Student: The target is a bacterial anti-sigma factor antagonist, with this sequence: MIEFNQESRDGVVVLTVKGRLDAVAAPELRPTIDQLVADKQKWVVFDLHELQMIDSSGVGAIVSLFKRLRMIGGDVKIACLTGQPKEIFRLLRLDRAFDIYDALDTAIAKLKK

The starting binder is a nanobody: QVQLVESGGGLVQAGGSLRLSCTASGYTFRFSTMAWYRQAPGKERELVAAINIFGLTDYADSVKGRFTISRDNTKNTVSLQMDSLKPEDTAVYYCNAIRVNLRRLTAEAFWGQGTQVTVSS

The two are predicted to dock like this:
Amino acid sequence: MIEFNQESRDGVVVLTVKGRLDAVAAPELRPTIDQLVADKQKWVVFDLHELQMIDSSGVGAIVSLFKRLRMIGGDVKIACLTGQPKEIFRLLRLDRAFDIYDALDTAIAKLKK
Amino acid sequence: QVQLVESGGGLVQAGGSLRLSCTASGYTFRFSTMAWYRQAPGKERELVAAINIFGLTDYADSVKGRFTISRDNTKNTVSLQMDSLKPEDTAVYYCNAIRVNLRRLTAEAFWGQGTQVTVSS
Repeated sequence: MIEFNQESRDGVVVLTVKGRLDAVAAPELRPTIDQLVADKQKWVVFDLHELQMIDSSGVGAIVSLFKRLRMIGGDVKIACLTGQPKEIFRLLRLDRAFDIYDALDTAIAKLKK
Repeated sequence: QVQLVESGGGLVQAGGSLRLSCTASGYTFRFSTMAWYRQAPGKERELVAAINIFGLTDYADSVKGRFTISRDNTKNTVSLQMDSLKPEDTAVYYCNAIRVNLRRLTAEAFWGQGTQVTVSS
């Protein structure tokens, strides 16, 4: 079962995703993603330190937010990517598209340029 | 059996444009990262541009702003629009497909035969 949390830190939205982000869980993020875009939130970090598994549906949710924020001049960064999710990003060349950081605080600091 | 066929290469003057195209048979591009690589005489093959299954792109610094990769999954085609061409862009350009298996965490590469691009001054 997926757990996720949203918090705001200095104008940056931190989405912490835990457990499995797959075809069952990815639709649960959609309302949050839609609301962030509707609110014109520009700066989002995914904190993935407790993400154990992701598939193409989960990646699709992250990429959807990324594309939509880039259209309004924002960005999405990835923090604490390890394990199976890291291998999925590598195989799909997403490590070439996203800025990925080992620490959440580093990712937050980089979003304000 | 997978076959990738490039077209659109040729001779062009510096400052000109070309559009390369790559079409697959025996394979659907939908689940592959597609890329263009190039190899100039005496040099190693290098990545020019890539586009993943989500449409996110990556470009070599030397071509950013001049080249545009795109894909049309309904036609099994990937294209490279090359504008503002320079003599240093002269190379054989290769289409590449990387099919991934996300359950096995593996990847398999397929290559075209290459198409020559020559940019004269």

Numbering runs sequentially along each chain, without an antibody scheme. Where do the two meet?

Tutor: On a mostly helical target surface, where hydrophobic V59, V63, F66, I88, L91 and L92 lie alongside charged K67, E87, R93 and R96. The binder uses mainly its CDR2 and CDR3 loops. Every structure and effect on binding here comes from computational prediction, not laboratory measurement. Each step makes replacements in the template, the best design so far.

Student: Does the T33->Y, D58->E variant weaken or strengthen association with the target?

Tutor: It is predicted to weaken it, so the template stays. In CDR1, Y33 keeps threonine's contact with target R93 and adds a hydrogen bond. In CDR2, E58 keeps the salt bridge to target R96 but loses the packing there. Binder N52 also loses its hydrogen bond to the target L92 backbone, and nearby packing thins. The larger side chains may displace CDR2, though neither can be singled out.

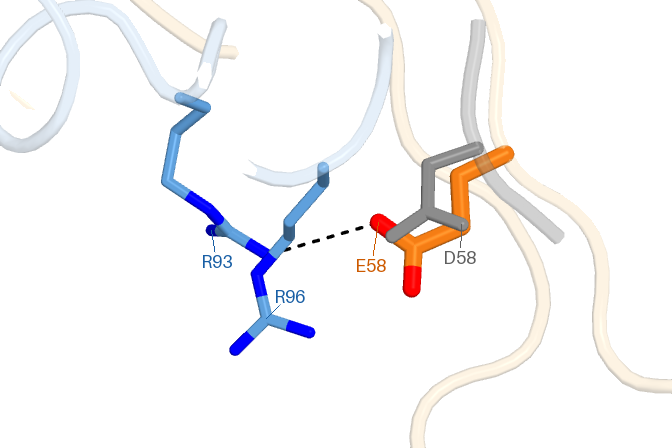
D58->E beside target R93 and R96, with the old side chain gray, the new one orange and target residues blue. In every panel, a dashed line is a polar contact in that particular model; only those that persist from model to model count as bonds in the text.

Student: True or false: L56->W with L105->I strengthens binding.

Tutor: False; predicted binding gets far weaker, and both are dropped. In the template, binder L56 rests against target V63, F66, K67 and A97, while L105 in CDR3 meets target E87, I88 and L91. The variant has no reliable placement. Both replacements are hydrophobic, so shape may be the problem.

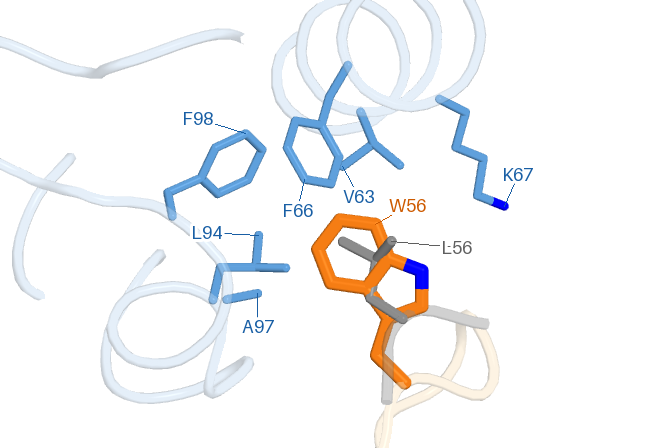
L56->W near target V63, F66, K67 and A97.

Student: Assume F54->M is introduced. Is binding predicted to drop?

Tutor: Yes, sharply, so F54 stays. This CDR2 ring lies against target V59, G60 and V63, and its backbone hydrogen-bonds to target K67. With methionine, no convincing complex emerges. A flat ring probably covers the surface at that glycine better than a flexible chain.

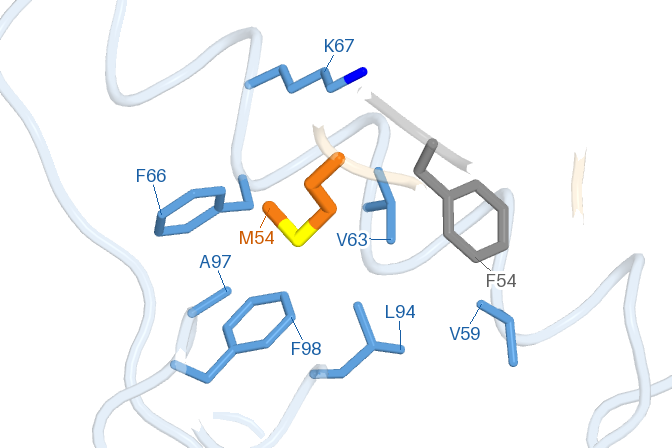
F54->M near target V59, V63 and K67.

Student: Does I98->Y weaken or strengthen the association?

Tutor: Weakens it, in the prediction, and it is discarded. Binder I98 in CDR3 has no consistent target contact, and tyrosine only grazes target R90 and L91. The contacts don't explain the loss.

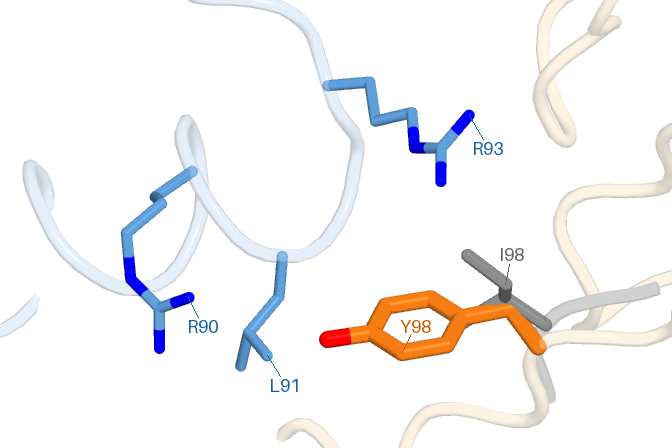
I98->Y near target R90, L91 and R93.

Student: True or false: V100->M with A107->V strengthens binding.

Tutor: False; modelled binding is much weaker, and neither is kept. In the template's CDR3, V100 presses on target L91 and A107 just brushes it. The variant cannot be placed with confidence, so crowding around that leucine is only a guess.

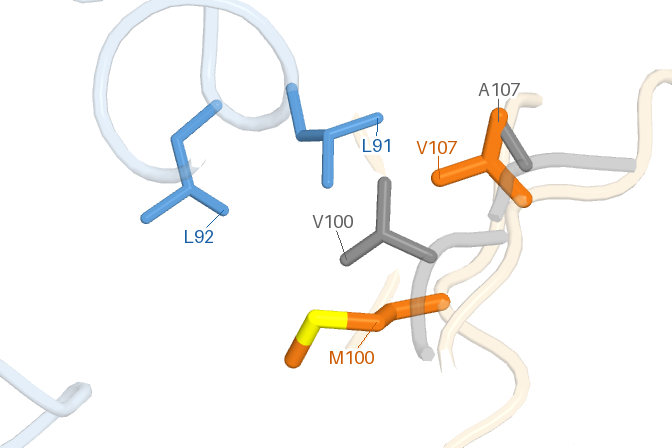
V100->M and A107->V laid onto the template's pose, beside target L91 and L92.

Student: Suppose R30->Y and F54->L go in together. Is binding predicted to drop?

Tutor: Yes, steeply, so the template stands. Binder R30 in CDR1 makes no steady contact, whereas F54 covers target V59, G60 and V63. The variant's position is uncertain. Losing the ring is a plausible cause, as with methionine, but R30->Y may contribute.

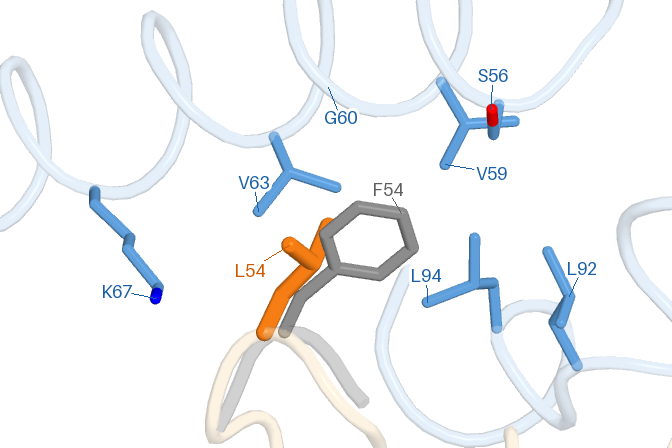
F54->L near target V59, G60, V63 and K67.

Student: Does V100->I weaken or strengthen the association?

Tutor: It is computed to weaken it, so valine stays. Isoleucine still touches target L91 and also reaches L92, but binder L102 loses its contact with target L91. Extra bulk here seems to come at a neighbor's expense.

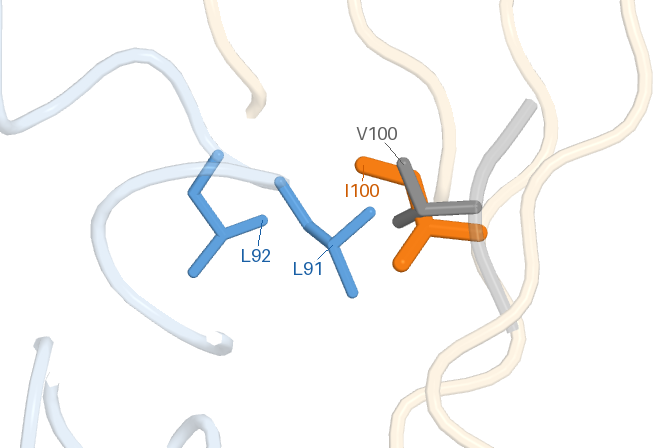
V100->I beside target L91 and L92.

Student: True or false: T33->V strengthens binding.

Tutor: True, predicted binding improves, and this becomes the template. Valine keeps threonine's packing against target R93 and adds target L92. Exchanging a hydroxyl for a methyl preserves the branched shape while presumably suiting that leucine better.

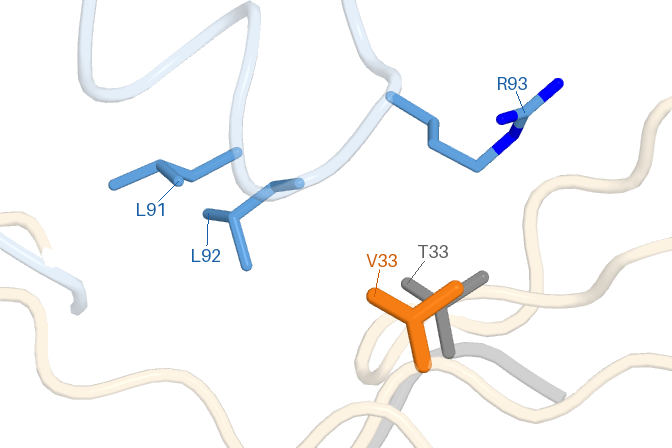
T33->V beside target L91, L92 and R93.

Student: Assume L56->Q and L102->W are introduced. Is binding predicted to drop?

Tutor: Yes, greatly, and both are rejected. In the template, binder L56 sits by target V63 and F66, and binder L102 nestles among target S56, I88, L91 and L92. The variant yields no dependable pose. Glutamine may be too polar, tryptophan too large, or both.

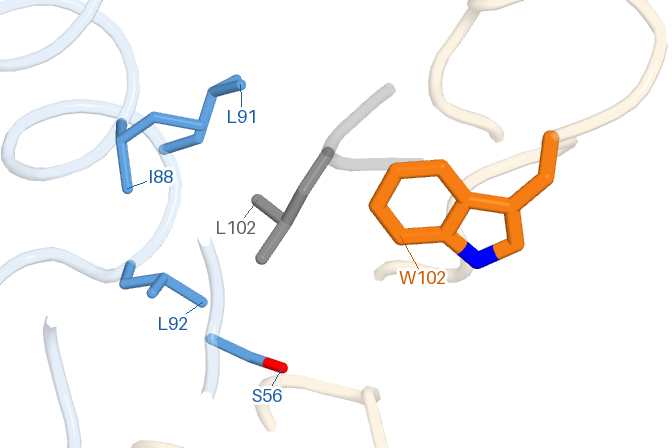
L102->W laid onto the template's pose, near target S56, I88, L91 and L92.

Student: Does L105->Y weaken or strengthen the association?

Tutor: Weakens it severely, by prediction, so leucine remains. Tyrosine keeps target E87 and I88 and hydrogen-bonds to target Q84, but gives up target L91. Binder N52 also loses its bond to the target backbone. The new polar contact apparently cannot repay those losses.

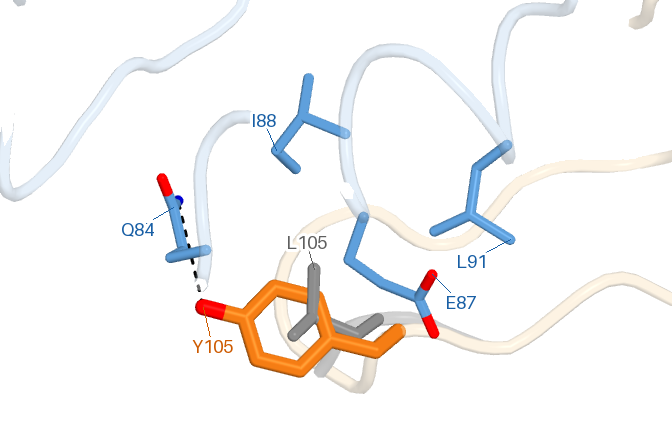
L105->Y beside target Q84, E87, I88 and L91.

Student: True or false: F54->Y strengthens binding.

Tutor: True, modelled binding improves, and Y54 joins V33 in the template. The ring still covers target V59, G60 and V63, and the backbone bond to target K67 survives. The added hydroxyl hydrogen-bonds to the backbone of target S56. The likely benefit is gaining a polar contact while preserving the ring's fit.

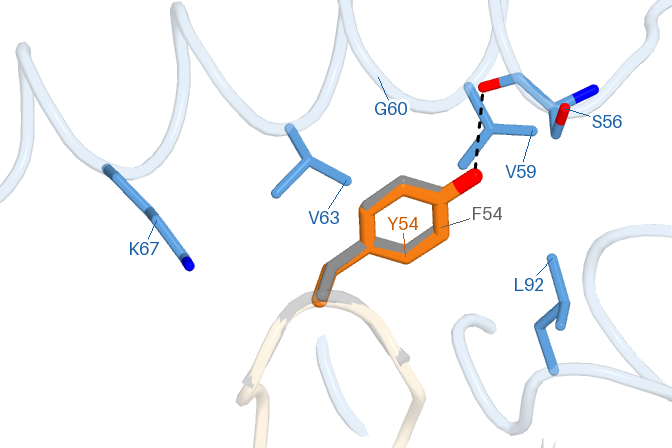
F54->Y near target S56, V59, G60, V63 and K67.

Student: With V33->A, is binding predicted to drop?

Tutor: Yes, by a lot, so valine stays. Where valine leans on target L92 and R93, alanine scarcely reaches L92, and the binder adopts a different pose. Valine's branches may help seat it.

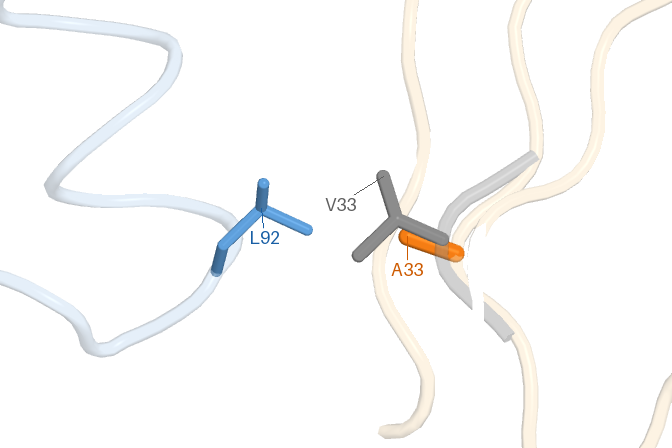
V33->A beside target L92, with the old binder laid onto the new pose.

Student: Does L102->Y weaken or strengthen the association?

Tutor: It is expected to weaken it, and is not kept. Tyrosine retains target S56, I88 and L92 but trades target L91 for D55. The pose shifts, and binder A50, I53 and L105 lose contact with target R93, L92 and L91, respectively. Fitting a ring here seems to disturb packing elsewhere.

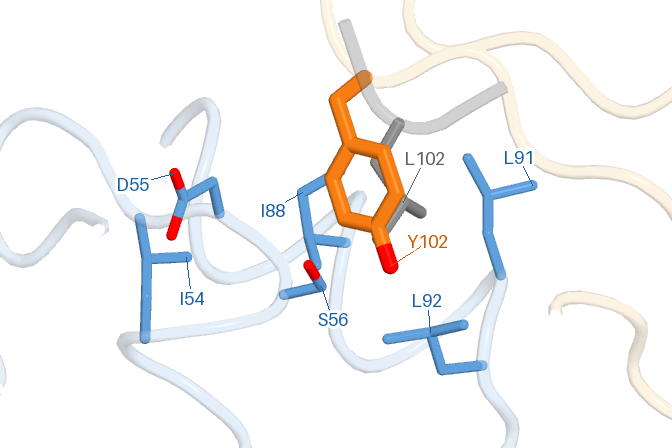
L102->Y near target D55, S56, I88, L91 and L92.

Student: True or false: G55->L strengthens binding.

Tutor: False; predicted binding is essentially unchanged, and the template keeps glycine. Either residue at this CDR2 position only skims target K67, so the added hydrophobic surface apparently finds little to cover.

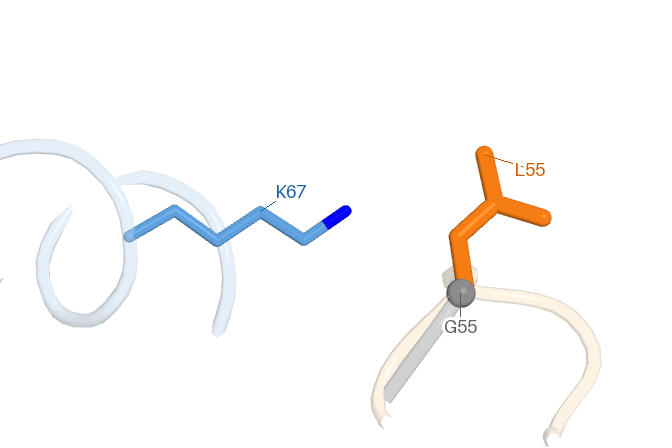
G55->L beside target K67.

Student: Assume F29->G and L56->F are introduced. Is binding predicted to drop?

Tutor: No, it's predicted to rise, and both enter the template. Binder position 29 in CDR1 has no steady contact before or after. F56 keeps leucine's contacts with target V63, F66, K67 and A97 and adds target L94, which binder Y54 now touches too. Meanwhile, binder V33 and I53 leave target L92, and Y54 loses its bond to target S56. Fuller hydrophobic packing may outweigh those losses, but neither replacement appears alone, so neither gets sole credit.

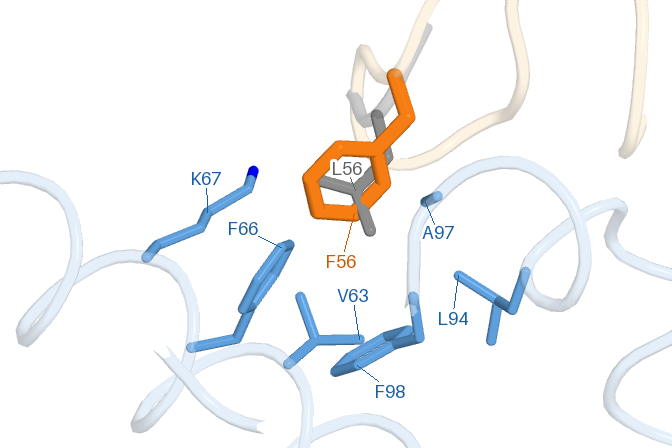
L56->F near target V63, F66, K67, L94 and A97.

Student: Does L105->D weaken or strengthen the association?

Tutor: Weakens it, as modelled, so leucine stays. It lies along target Q84, E87, I88 and L91, whereas aspartate hardly engages that stretch. Target L92 gains a contact from binder V100 but loses one from binder L102. A short, negative side chain probably suits neither the hydrophobic residues nor nearby target E87.

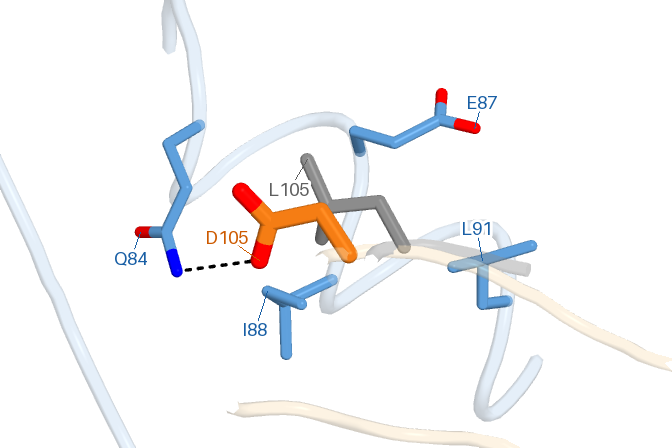
L105->D beside target Q84, E87, I88 and L91.

Student: Which design ranks best overall?

Tutor: The one carrying F29->G, T33->V, F54->Y and L56->F. It is predicted to bind far better than the start, with a confidently modelled interface: QVQLVESGGGLVQAGGSLRLSCTASGYTGRFSVMAWYRQAPGKERELVAAINIYGFTDYADSVKGRFTISRDNTKNTVSLQMDSLKPEDTAVYYCNAIRVNLRRLTAEAFWGQGTQVTVSS

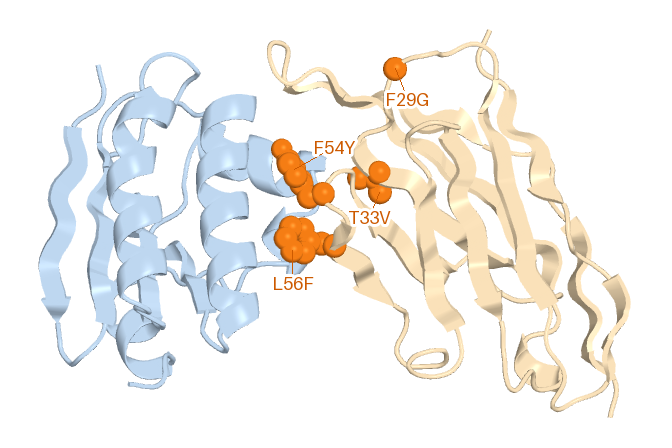
The final complex, with the target pale blue, the binder pale orange and side chains that differ from the start as orange spheres.

Student: What does this target want from a binder?

Tutor: The predictions favor aromatic CDR2 residues over the target's V59, V63, F66 and L94 patch: tyrosine at binder 54 and, less certainly, phenylalanine at 56. Around target I88, L91 and L92, they favor aliphatic side chains of moderate size, namely binder V100, L102 and L105. At binder 33, against target R93, compact, branched valine fares best.

The best design also keeps binder A50 against target R93, binder N52 bonded to the target L92 backbone, and binder D58 in salt bridges with target R93 and R96, though no step isolates their worth.

The predictions argue against removing the binder's ring at 54, shrinking 33, enlarging 100, putting rings at 102 or 105, or placing a negative charge at 105. They tend to favor replacements that extend an existing fit while keeping the hydrophobic surface covered.